Substitutions in a minibinder directed at a Bacillota DUF1638 protein

The target is a DUF1638 domain-containing protein from Bacillota, with the sequence: MNAKKAALITCEAVGAEIEKVAPADLSIKVLEFGLHNHPNKLNQRLRECLDEVEGESGYQVALFAYGLCSNGVVGLKPRRVKVVIPKVDDCISLFLGSRKEYGEQQRRDPGTFYLTKGWIEYGETPLAIYNQEVPWAKKYSPEQIHWVARETIKNYTRVALIKTGAYDTLPYEDYARETADLFGLKYEVLPGSLNLLKKLIYGHWDEDFVVVEPGTEITQEMFL

The starting design is a minibinder of 64 residues: MSLYEMTEEEIEKLIDRIVEKLIKSRSKEEQEKKRKGVKNIIRDHIYESALWDEYLIEIVLENN

Folding the sequences together gives this model.
């Protein structure tokens, strides 16, 4: 699709991957990372972005670099544009490049803490909390925050850095290894892929995508 | 369920459940010493963090 007026709506944590694959002239709207834990707020922000896209003349497609996201996309109803969404549950599947691979990783080790550059840079990670690098944690003693951090993590077994191919991962592999060592977790590097994002952006919308025609409301069953 | 859909009372009950699950393996003396401080930290994590940590909520849901 040679910019037949597509706009991409994405989370800032996917930014490095988008930058690697997106053409320079693609219109991109970036939403803050924290929305993945707030599906109602995510829904509101996606609706606002969709309204903006439909308010600008000439757009034919809105591309969501999102998945179902705890029903965060459910209930949106484009009026004039087509909406295209990867048929995945969340952004971890985007980084892994398929819903199937995410399912396999979850079956292998359900207690996995997944990391990417974006997750490390924008997220409040266990290591950032432990080191009291987030503002709210600074009012507690190191002893208090360390105890809580260790207790909340002990049901996890693995820290996994996903290598999507978008950037040099060495600094983030070091960060992920430090996290795993500190909390006594296994450390793994998992192959990821840019393929799902490439297909989204360049218009190869096969069975891995939900394609929503104008006038149709997005439903949970579309992601089955 | 989204935390945005919970009343303040429901969130406080969730916080209490998380705290009790976190301290339950400790002696009663240690539980009493730590309960208030751990509760304050968990409350701040839930209310002050822009990225409410789903793994805290999962502790309660998986064991109920």
């Amino acid at each position: 699709m040679n910019a037949k007026k597509a706009a991409l709506i994405t989370c800032e944590a996917v930014g490095a991957e988008i930058e690697k694959v997106a053409p320079a002239d693609l219109s991109i709207k970036v939403l803050e990372f924290g929305l993945h834990n707030h599906p109602n707020k995510l829904n509101q922000r996606l609706r606002e972005c969709l309204d903006e896209v439909e308010g600008e003349s000439g757009y034919q497609v809105a591309l969501f670099a999102y998945g179902l996201c705890s029903n965060g996309v459910v209930g949106l109803k484009p009026r004039r544009v087509k909406v295209v969404i990867p048929k995945v549950d969340d952004c971890i599947s985007l980084f892994l490049g398929s819903r199937k691979e995410y399912g396999e990783q979850q079956r292998r080790d359900p207690g996995t803490f997944y990391l990417t550059k974006g997750w490390i840079e924008y997220g409040e990670t266990p290591l950032a909390i432990y080191n009291q690098e987030v503002p709210w944690a600074k009012k507690y003693s190191p002893e208090q925050i360390h105890w809580v951090a260790r207790e909340t993590i002990k049901n996890y077994t693995r820290v996994a850095l996903i290598k999507t191919g978008a950037y040099d991962t060495l600094p983030y592999e070091d960060y992920a290894r430090e996290t795993a060592d500190l909390f006594g977790l296994k450390y793994e590097v998992l192959p990821g892929s840019l393929n799902l994002l490439k297909k989204l952006i360049y218009g190869h919308w096969d069975e891995d995508f939900v394609v929503v025609e104008p006038g149709t409301e997005i439903t949970q069953e579309m992601f089955l | 369920m989204s935390l945005y859909e919970m009343t303040e009372e429901e969130i406080e009950k969730l916080i209490d459940r998380i705290v009790e699950k976190l301290i339950k393996s400790r002696s009663k003396e240690e539980q009493e010493k730590k309960r208030k401080g751990v509760k304050n930290i968990i409350r701040d994590h839930i209310y002050e963090s822009a990225l409410w940590d789903e793994y805290l909520i999962e502790i309660v849901l998986e064991n109920n």

The site on the target includes a largely helical stretch bearing Trp136, Lys139, Tyr140, Trp147, Val148, Glu151 and Thr152, followed by loop residue Tyr156. Phe113 and Leu115 on a strand, helical Trp119, and the segments Glu124 to Pro126 and His36 to Pro39 supply much of the remainder. All structures here are computed predictions, and all outcomes are calculated from their interfaces rather than measured.

Each variant makes substitutions in the baseline, the best binder up to that point. The first baseline is the starting design, which has no reliable placement on the target.

Variant 1. With isoleucine in place of His45, in helix 2, predicted binding is improved. The binder now adopts a well-defined pose, with Ile45 against the target's Trp136. A hydrocarbon side chain plausibly suits the indole ring better than the polar imidazole does, although the histidine offers no dependable contacts for comparison. This variant becomes the baseline.

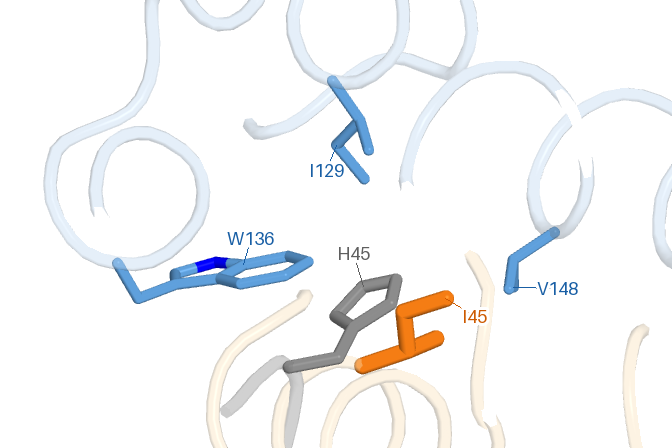
Isoleucine (orange) in place of His45 (gray), with target residues Ile129, Trp136 and Val148 in blue. Here and below, any dashes link polar atoms that lie close in one sampled model; the text goes by what most predictions agree on, which may be fewer bonds.

Variant 2. Alanine in place of Leu51, in helix 3, leaves predicted binding essentially unchanged. Leucine rests on the target's Trp119 and Thr125, whereas alanine only grazes Phe113 and Trp119. Binder residues Tyr4 and Ile59 also lose contacts. Leucine's bulk therefore seems dispensable in this setting, and the baseline is retained.

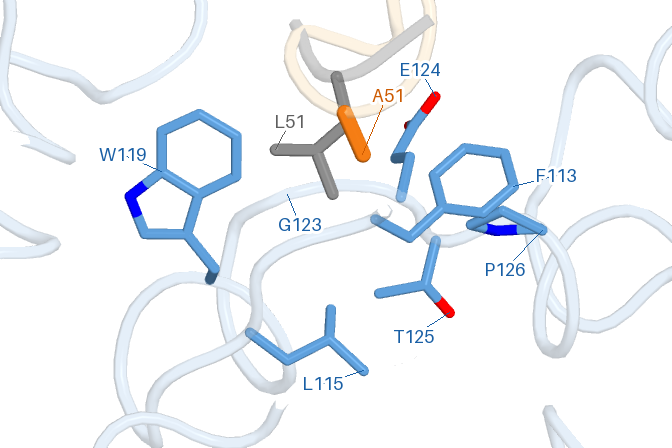
Alanine in place of Leu51, beside the target's Phe113, Trp119 and Thr125.

Variant 3. Phenylalanine in place of Val38 (helix 2), threonine in place of Ser49 (a loop), tyrosine in place of Leu51 and lysine in place of Tyr55 (both helix 3) are together computed to be unfavorable. The pose becomes uncertain. In the baseline, Val38 meets the target's Trp147 and Val148, Ser49 hydrogen-bonds to its Asn37 and Glu124, Leu51 lies on its Trp119, and Tyr55 on its Tyr156. Crowding or lost aromatic packing could be responsible, but no substitution is isolated.

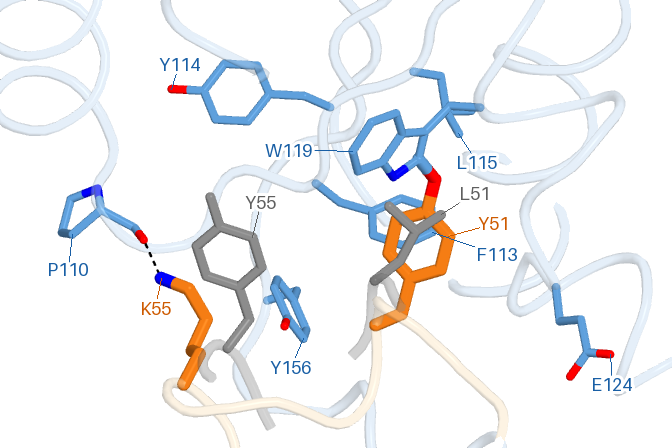
Tyrosine in place of Leu51 and lysine in place of Tyr55, with the target's Phe113, Trp119 and Tyr156.

Variant 4. Glutamine in place of Leu22, glutamate in place of Asp44 and phenylalanine in place of Leu56, in helices 1, 2 and 3 respectively, are predicted to destabilize the complex severely. No reliable placement remains. The leucines previously touch the target's Thr152, while Asp44 forms a salt bridge with its Lys139 and a hydrogen bond with its Tyr140. Glutamate keeps the charge but may overreach these partners, and the other substitutions may disturb nonpolar packing.

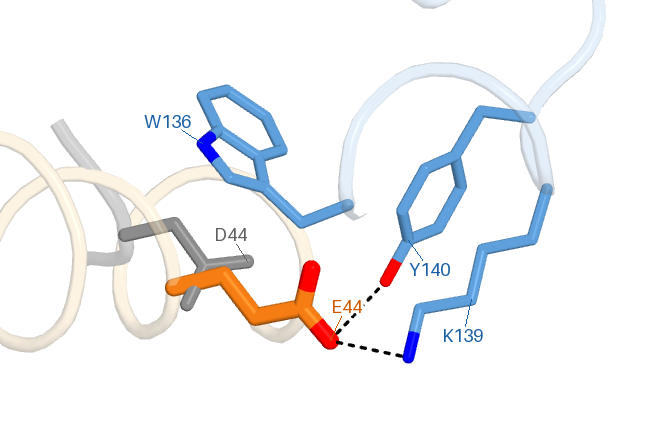
Glutamate in place of Asp44, with the target's Trp136, Lys139 and Tyr140.

Variant 5. With leucine in place of Tyr4, in the N-terminal loop, and proline in place of Glu48, at the end of helix 2, predicted binding is reduced. Tyr4 ordinarily contacts the target's Pro39, Ser70 and Asn71, and Glu48 lies against its Trp136, but the variant cannot be positioned with confidence. Proline lacks an amide hydrogen and may distort the helix end, though losing the tyrosine ring may matter too.

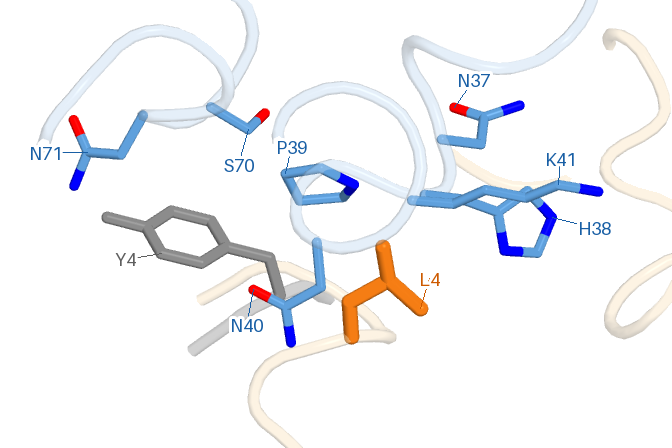
Leucine in place of Tyr4, near the target's Pro39, Ser70 and Asn71.

Variant 6. Alanine in place of Ile41 (helix 2) with methionine in place of Ala50 (helix 3) is computed to be strongly unfavorable. In the baseline, Ile41 nestles among the target's Tyr140, Gln144, Ile145 and Val148, and Ala50 fits against its Phe33 and His36. The variant has no settled pose, perhaps because one substitution empties a largely hydrophobic pocket while the other overfills a tight space.

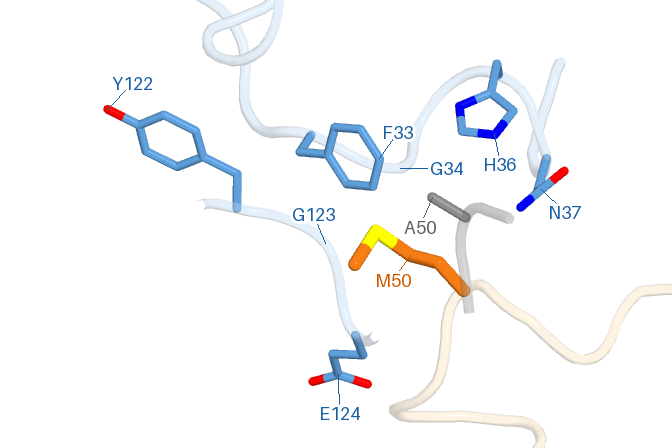
Methionine in place of Ala50, with the target's Phe33, His36 and Asn37.

Variant 7. With threonine in place of Val38, in helix 2, predicted binding is about the same. Threonine, similar in shape to valine, keeps the contact with the target's Val148 and exchanges packing on Trp147 for a hydrogen bond to Gln144. That bond may offset the losses, which extend to binder residues Tyr4 and Leu22. The substitution is not carried forward.

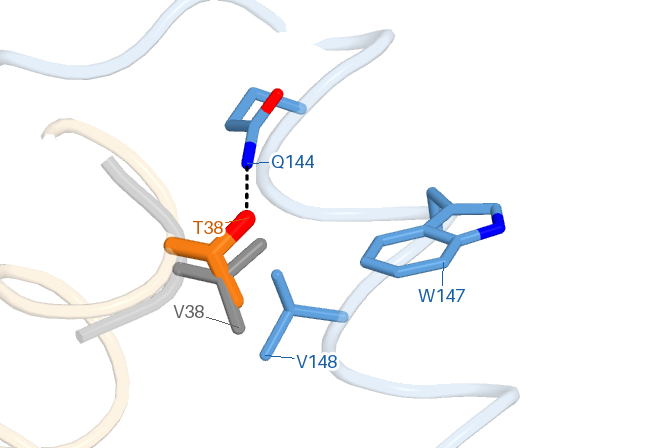
Threonine in place of Val38, with the target's Gln144, Trp147 and Val148.

Variant 8. Leucine in place of Arg26, in the loop after helix 1, and phenylalanine in place of Leu51 are predicted to stabilize the complex. Leu26 stays on the target's Trp147 but gives up arginine's salt bridge to Glu151. Phe51 retains the target's Trp119 and Thr125 and also reaches Phe113, Leu115, Glu124 and Pro126, while binder Tyr55 gains a hydrogen bond to the backbone of target Asn155. Broader aromatic packing is a possible cause, though the substitutions are not tested separately. Both enter the baseline.

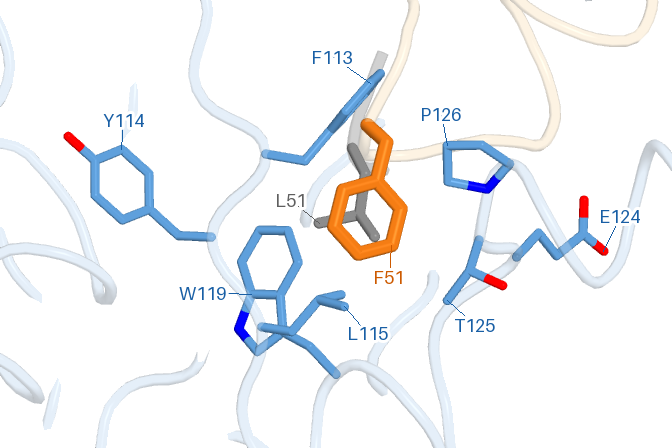
Phenylalanine in place of Leu51, among the target's Phe113, Leu115, Trp119 and Pro126.

Variant 9. With tyrosine in place of Leu22, histidine in place of Ser49 and aspartate in place of Phe51, predicted binding is greatly reduced. No dependable pose is found. Aspartate would bring a negative charge to a mostly nonpolar patch beside the target's Glu124. The new rings may also fit poorly where Ser49 bonds to that residue's backbone and Leu22 meets the target's Glu151 and Thr152.

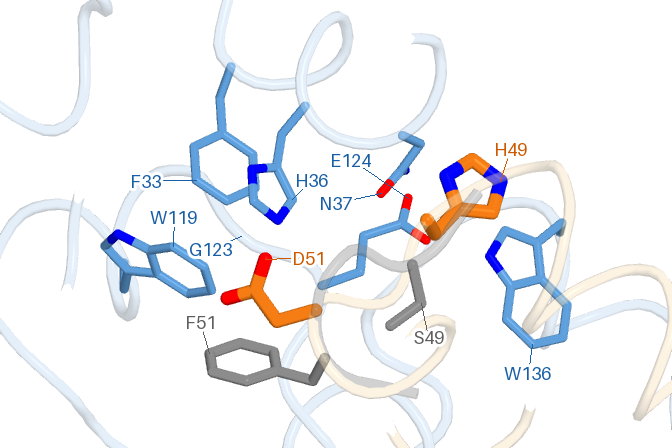
Aspartate in place of Phe51 and histidine in place of Ser49, laid onto the baseline pose near the target's His36, Trp119 and Glu124.

Variant 10. Valine in place of Leu22, together with aspartate in place of Glu62 in helix 3, is computed to be unfavorable. Valine keeps the target's Glu151 but touches Trp147 instead of Thr152, and binder residues Tyr4 and Trp52 lose some packing. Position 62 makes no consistent contact in either form. The shorter, β-branched valine is thus the likelier cause, although aspartate could also weaken its helix.

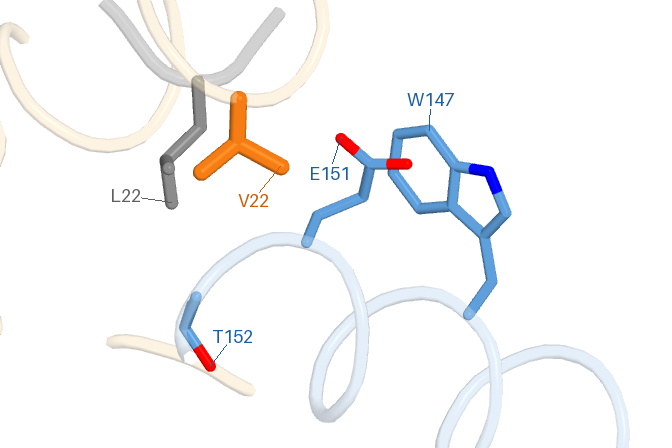
Valine in place of Leu22, with the target's Trp147, Glu151 and Thr152.

Variant 11. Proline in place of Glu48 and glycine in place of Phe51 are predicted to destabilize the complex. Position 48 loses its backbone hydrogen bond to the target's Asn37 and its packing on Trp136, merely brushing Glu124. Glycine maintains none of the phenylalanine's contacts, and binder Tyr55 parts from target Asn155. Both new residues are poor helix formers, which may compound the loss of surface.

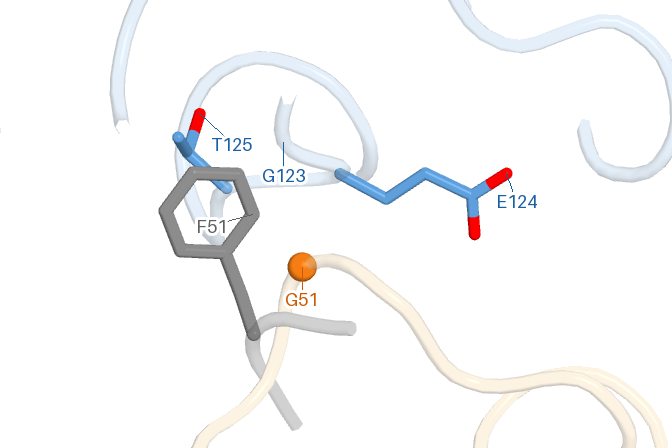
Glycine in place of Phe51, with the earlier binder laid onto the new pose beside the target's Gly123, Glu124 and Thr125.

Variant 12. With lysine in place of Ser25 (a loop), arginine in place of Lys34 (helix 2) and glutamate in place of Ile45, predicted binding is improved. Position 25 still has no stable contact, but Arg34 newly reaches the target's Trp147. Glu45 lies on its Trp136 as isoleucine does, so that contact does not require a wholly nonpolar residue. Helix 3 both gains and loses packing, leaving the source of the benefit unclear. All three substitutions are carried forward.

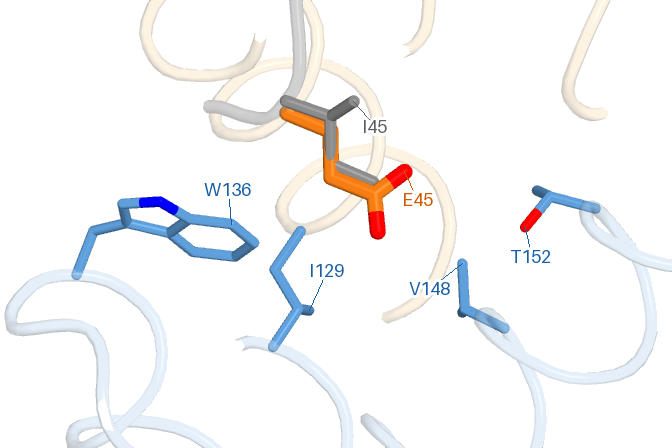
Glutamate in place of Ile45, with the target's Trp136, Val148 and Thr152.

Variant 13. Lysine in place of Arg34, leucine in place of Glu45 and leucine in place of Phe51 are computed to be roughly neutral. Positions 34 and 45 keep their respective target partners, Trp147 and Trp136, and Leu51 covers the same residues as phenylalanine plus the target's Ile129. These positions appear to accept several side chains, unless opposing effects cancel. The baseline stands.

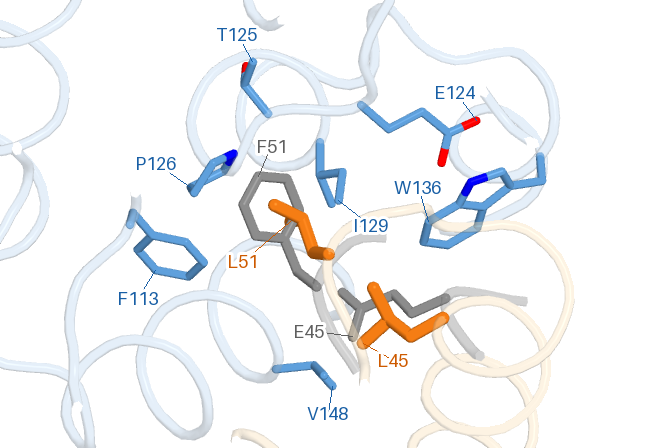
Leucine in place of both Phe51 and Glu45, with the target's Phe113, Pro126, Ile129 and Trp136.

Variant 14. Phenylalanine in place of Tyr4, lysine in place of Arg34, arginine in place of Glu45 and phenylalanine in place of Glu48 are jointly computed to be favorable. Phe4 keeps the target's Pro39 and Ser70 and trades its Asn40 for Asn37, while Lys34 stays on its Trp147. Arg45 and Phe48 both lie against the target's Trp136, adding hydrogen bonds to its Thr152 and, through the Phe48 backbone, its Asn37. Removing Glu48 may also relieve repulsion from target Glu124. The contributions cannot be separated, and the whole set enters the baseline.

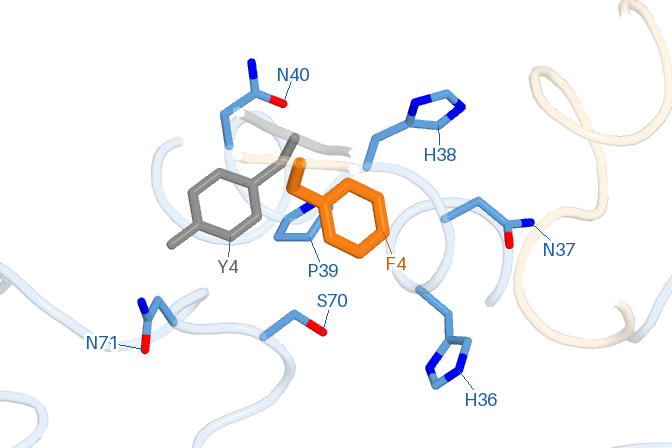
Phenylalanine in place of Tyr4, with the target's Asn37, Pro39 and Ser70.

Variant 15. With threonine in place of Asp44, predicted binding is sharply reduced. Aspartate rests on the target's Trp136, pairs with Lys139 and hydrogen-bonds to Tyr140, and this substitution alone leaves the binder without a reliable pose. Neutral, β-branched threonine cannot form the salt bridge, which suggests that a well-placed carboxylate anchors helix 2.

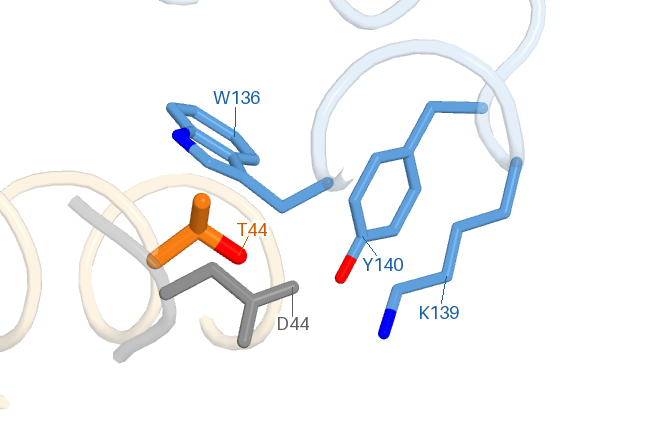
Threonine in place of Asp44, laid onto the baseline pose with the target's Trp136, Lys139 and Tyr140.

Variant 16. Serine in place of Phe4, methionine in place of Leu26 and phenylalanine in place of Leu56 are predicted to destabilize the complex greatly. Ser4 keeps only the target's Pro39, losing Asn37 and Ser70. Met26 still meets the target's Trp147, but binder residues Ile23 and Lys34 no longer do. Phe56 retains its backbone hydrogen bond to target Tyr156 yet ceases to pack against it. The penalty may reflect these dispersed losses together.

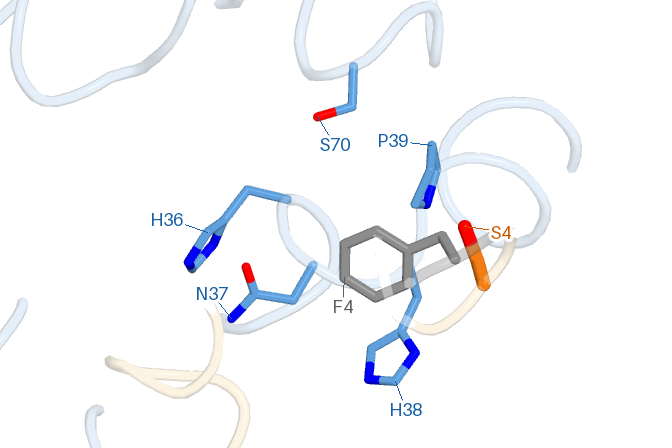
Serine in place of Phe4, with the target's Asn37, Pro39 and Ser70.

The best design overall is variant 14, whose predicted binding is greatly improved over the start and whose interface is modelled with confidence. It differs from the start by Phe4, Lys25, Leu26, Arg45, Phe48 and Phe51, and has the sequence: MSLFEMTEEEIEKLIDRIVEKLIKKLSKEEQEKKRKGVKNIIRDRIYFSAFWDEYLIEIVLENN

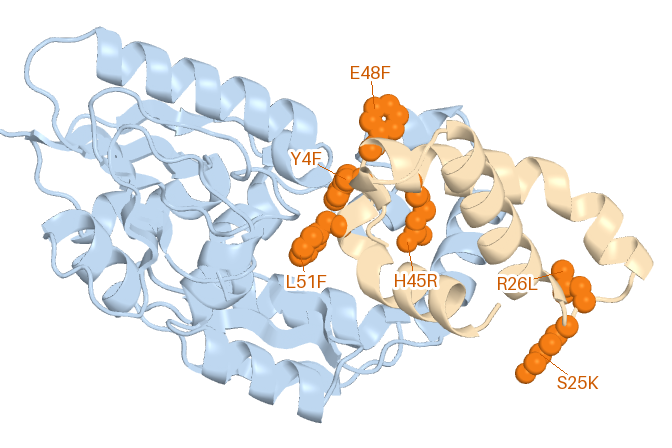
The final complex, with the target in pale blue, the binder in pale orange and the side chains that differ from the start as orange spheres.

The predictions favor a binder that combines a polar anchor with broad packing on the target's aromatic residues. The clearest preference is for aspartate at binder position 44, facing the target's Lys139 and Tyr140. Nearby, the favored design has a branched hydrophobic residue at 41 and side chains at 45 and 48 that lie on target Trp136. Arginine and phenylalanine fill those roles best as part of a set, although position 45 accepts varied chemistry. Leucines at 22 and 26 and a compact valine at 38 surround target Trp147, with threonine also tolerated at 38.

Elsewhere, the predictions favor an aromatic ring at binder position 4, small residues at 49 and 50, and a nonpolar side chain at 51, where size appears less critical. Binder Trp52 covers the target's Phe113 and Trp119, while binder Tyr55 and Leu56 meet its Tyr156. The predictions argue most directly against threonine at 44 and histidine at 45. On the weaker evidence of combined substitutions, they also disfavor replacing Leu22 or Tyr55, shrinking positions 4 or 41, enlarging 38, 44, 49, 50 or 56, and placing proline at 48 or aspartate, glycine or tyrosine at 51.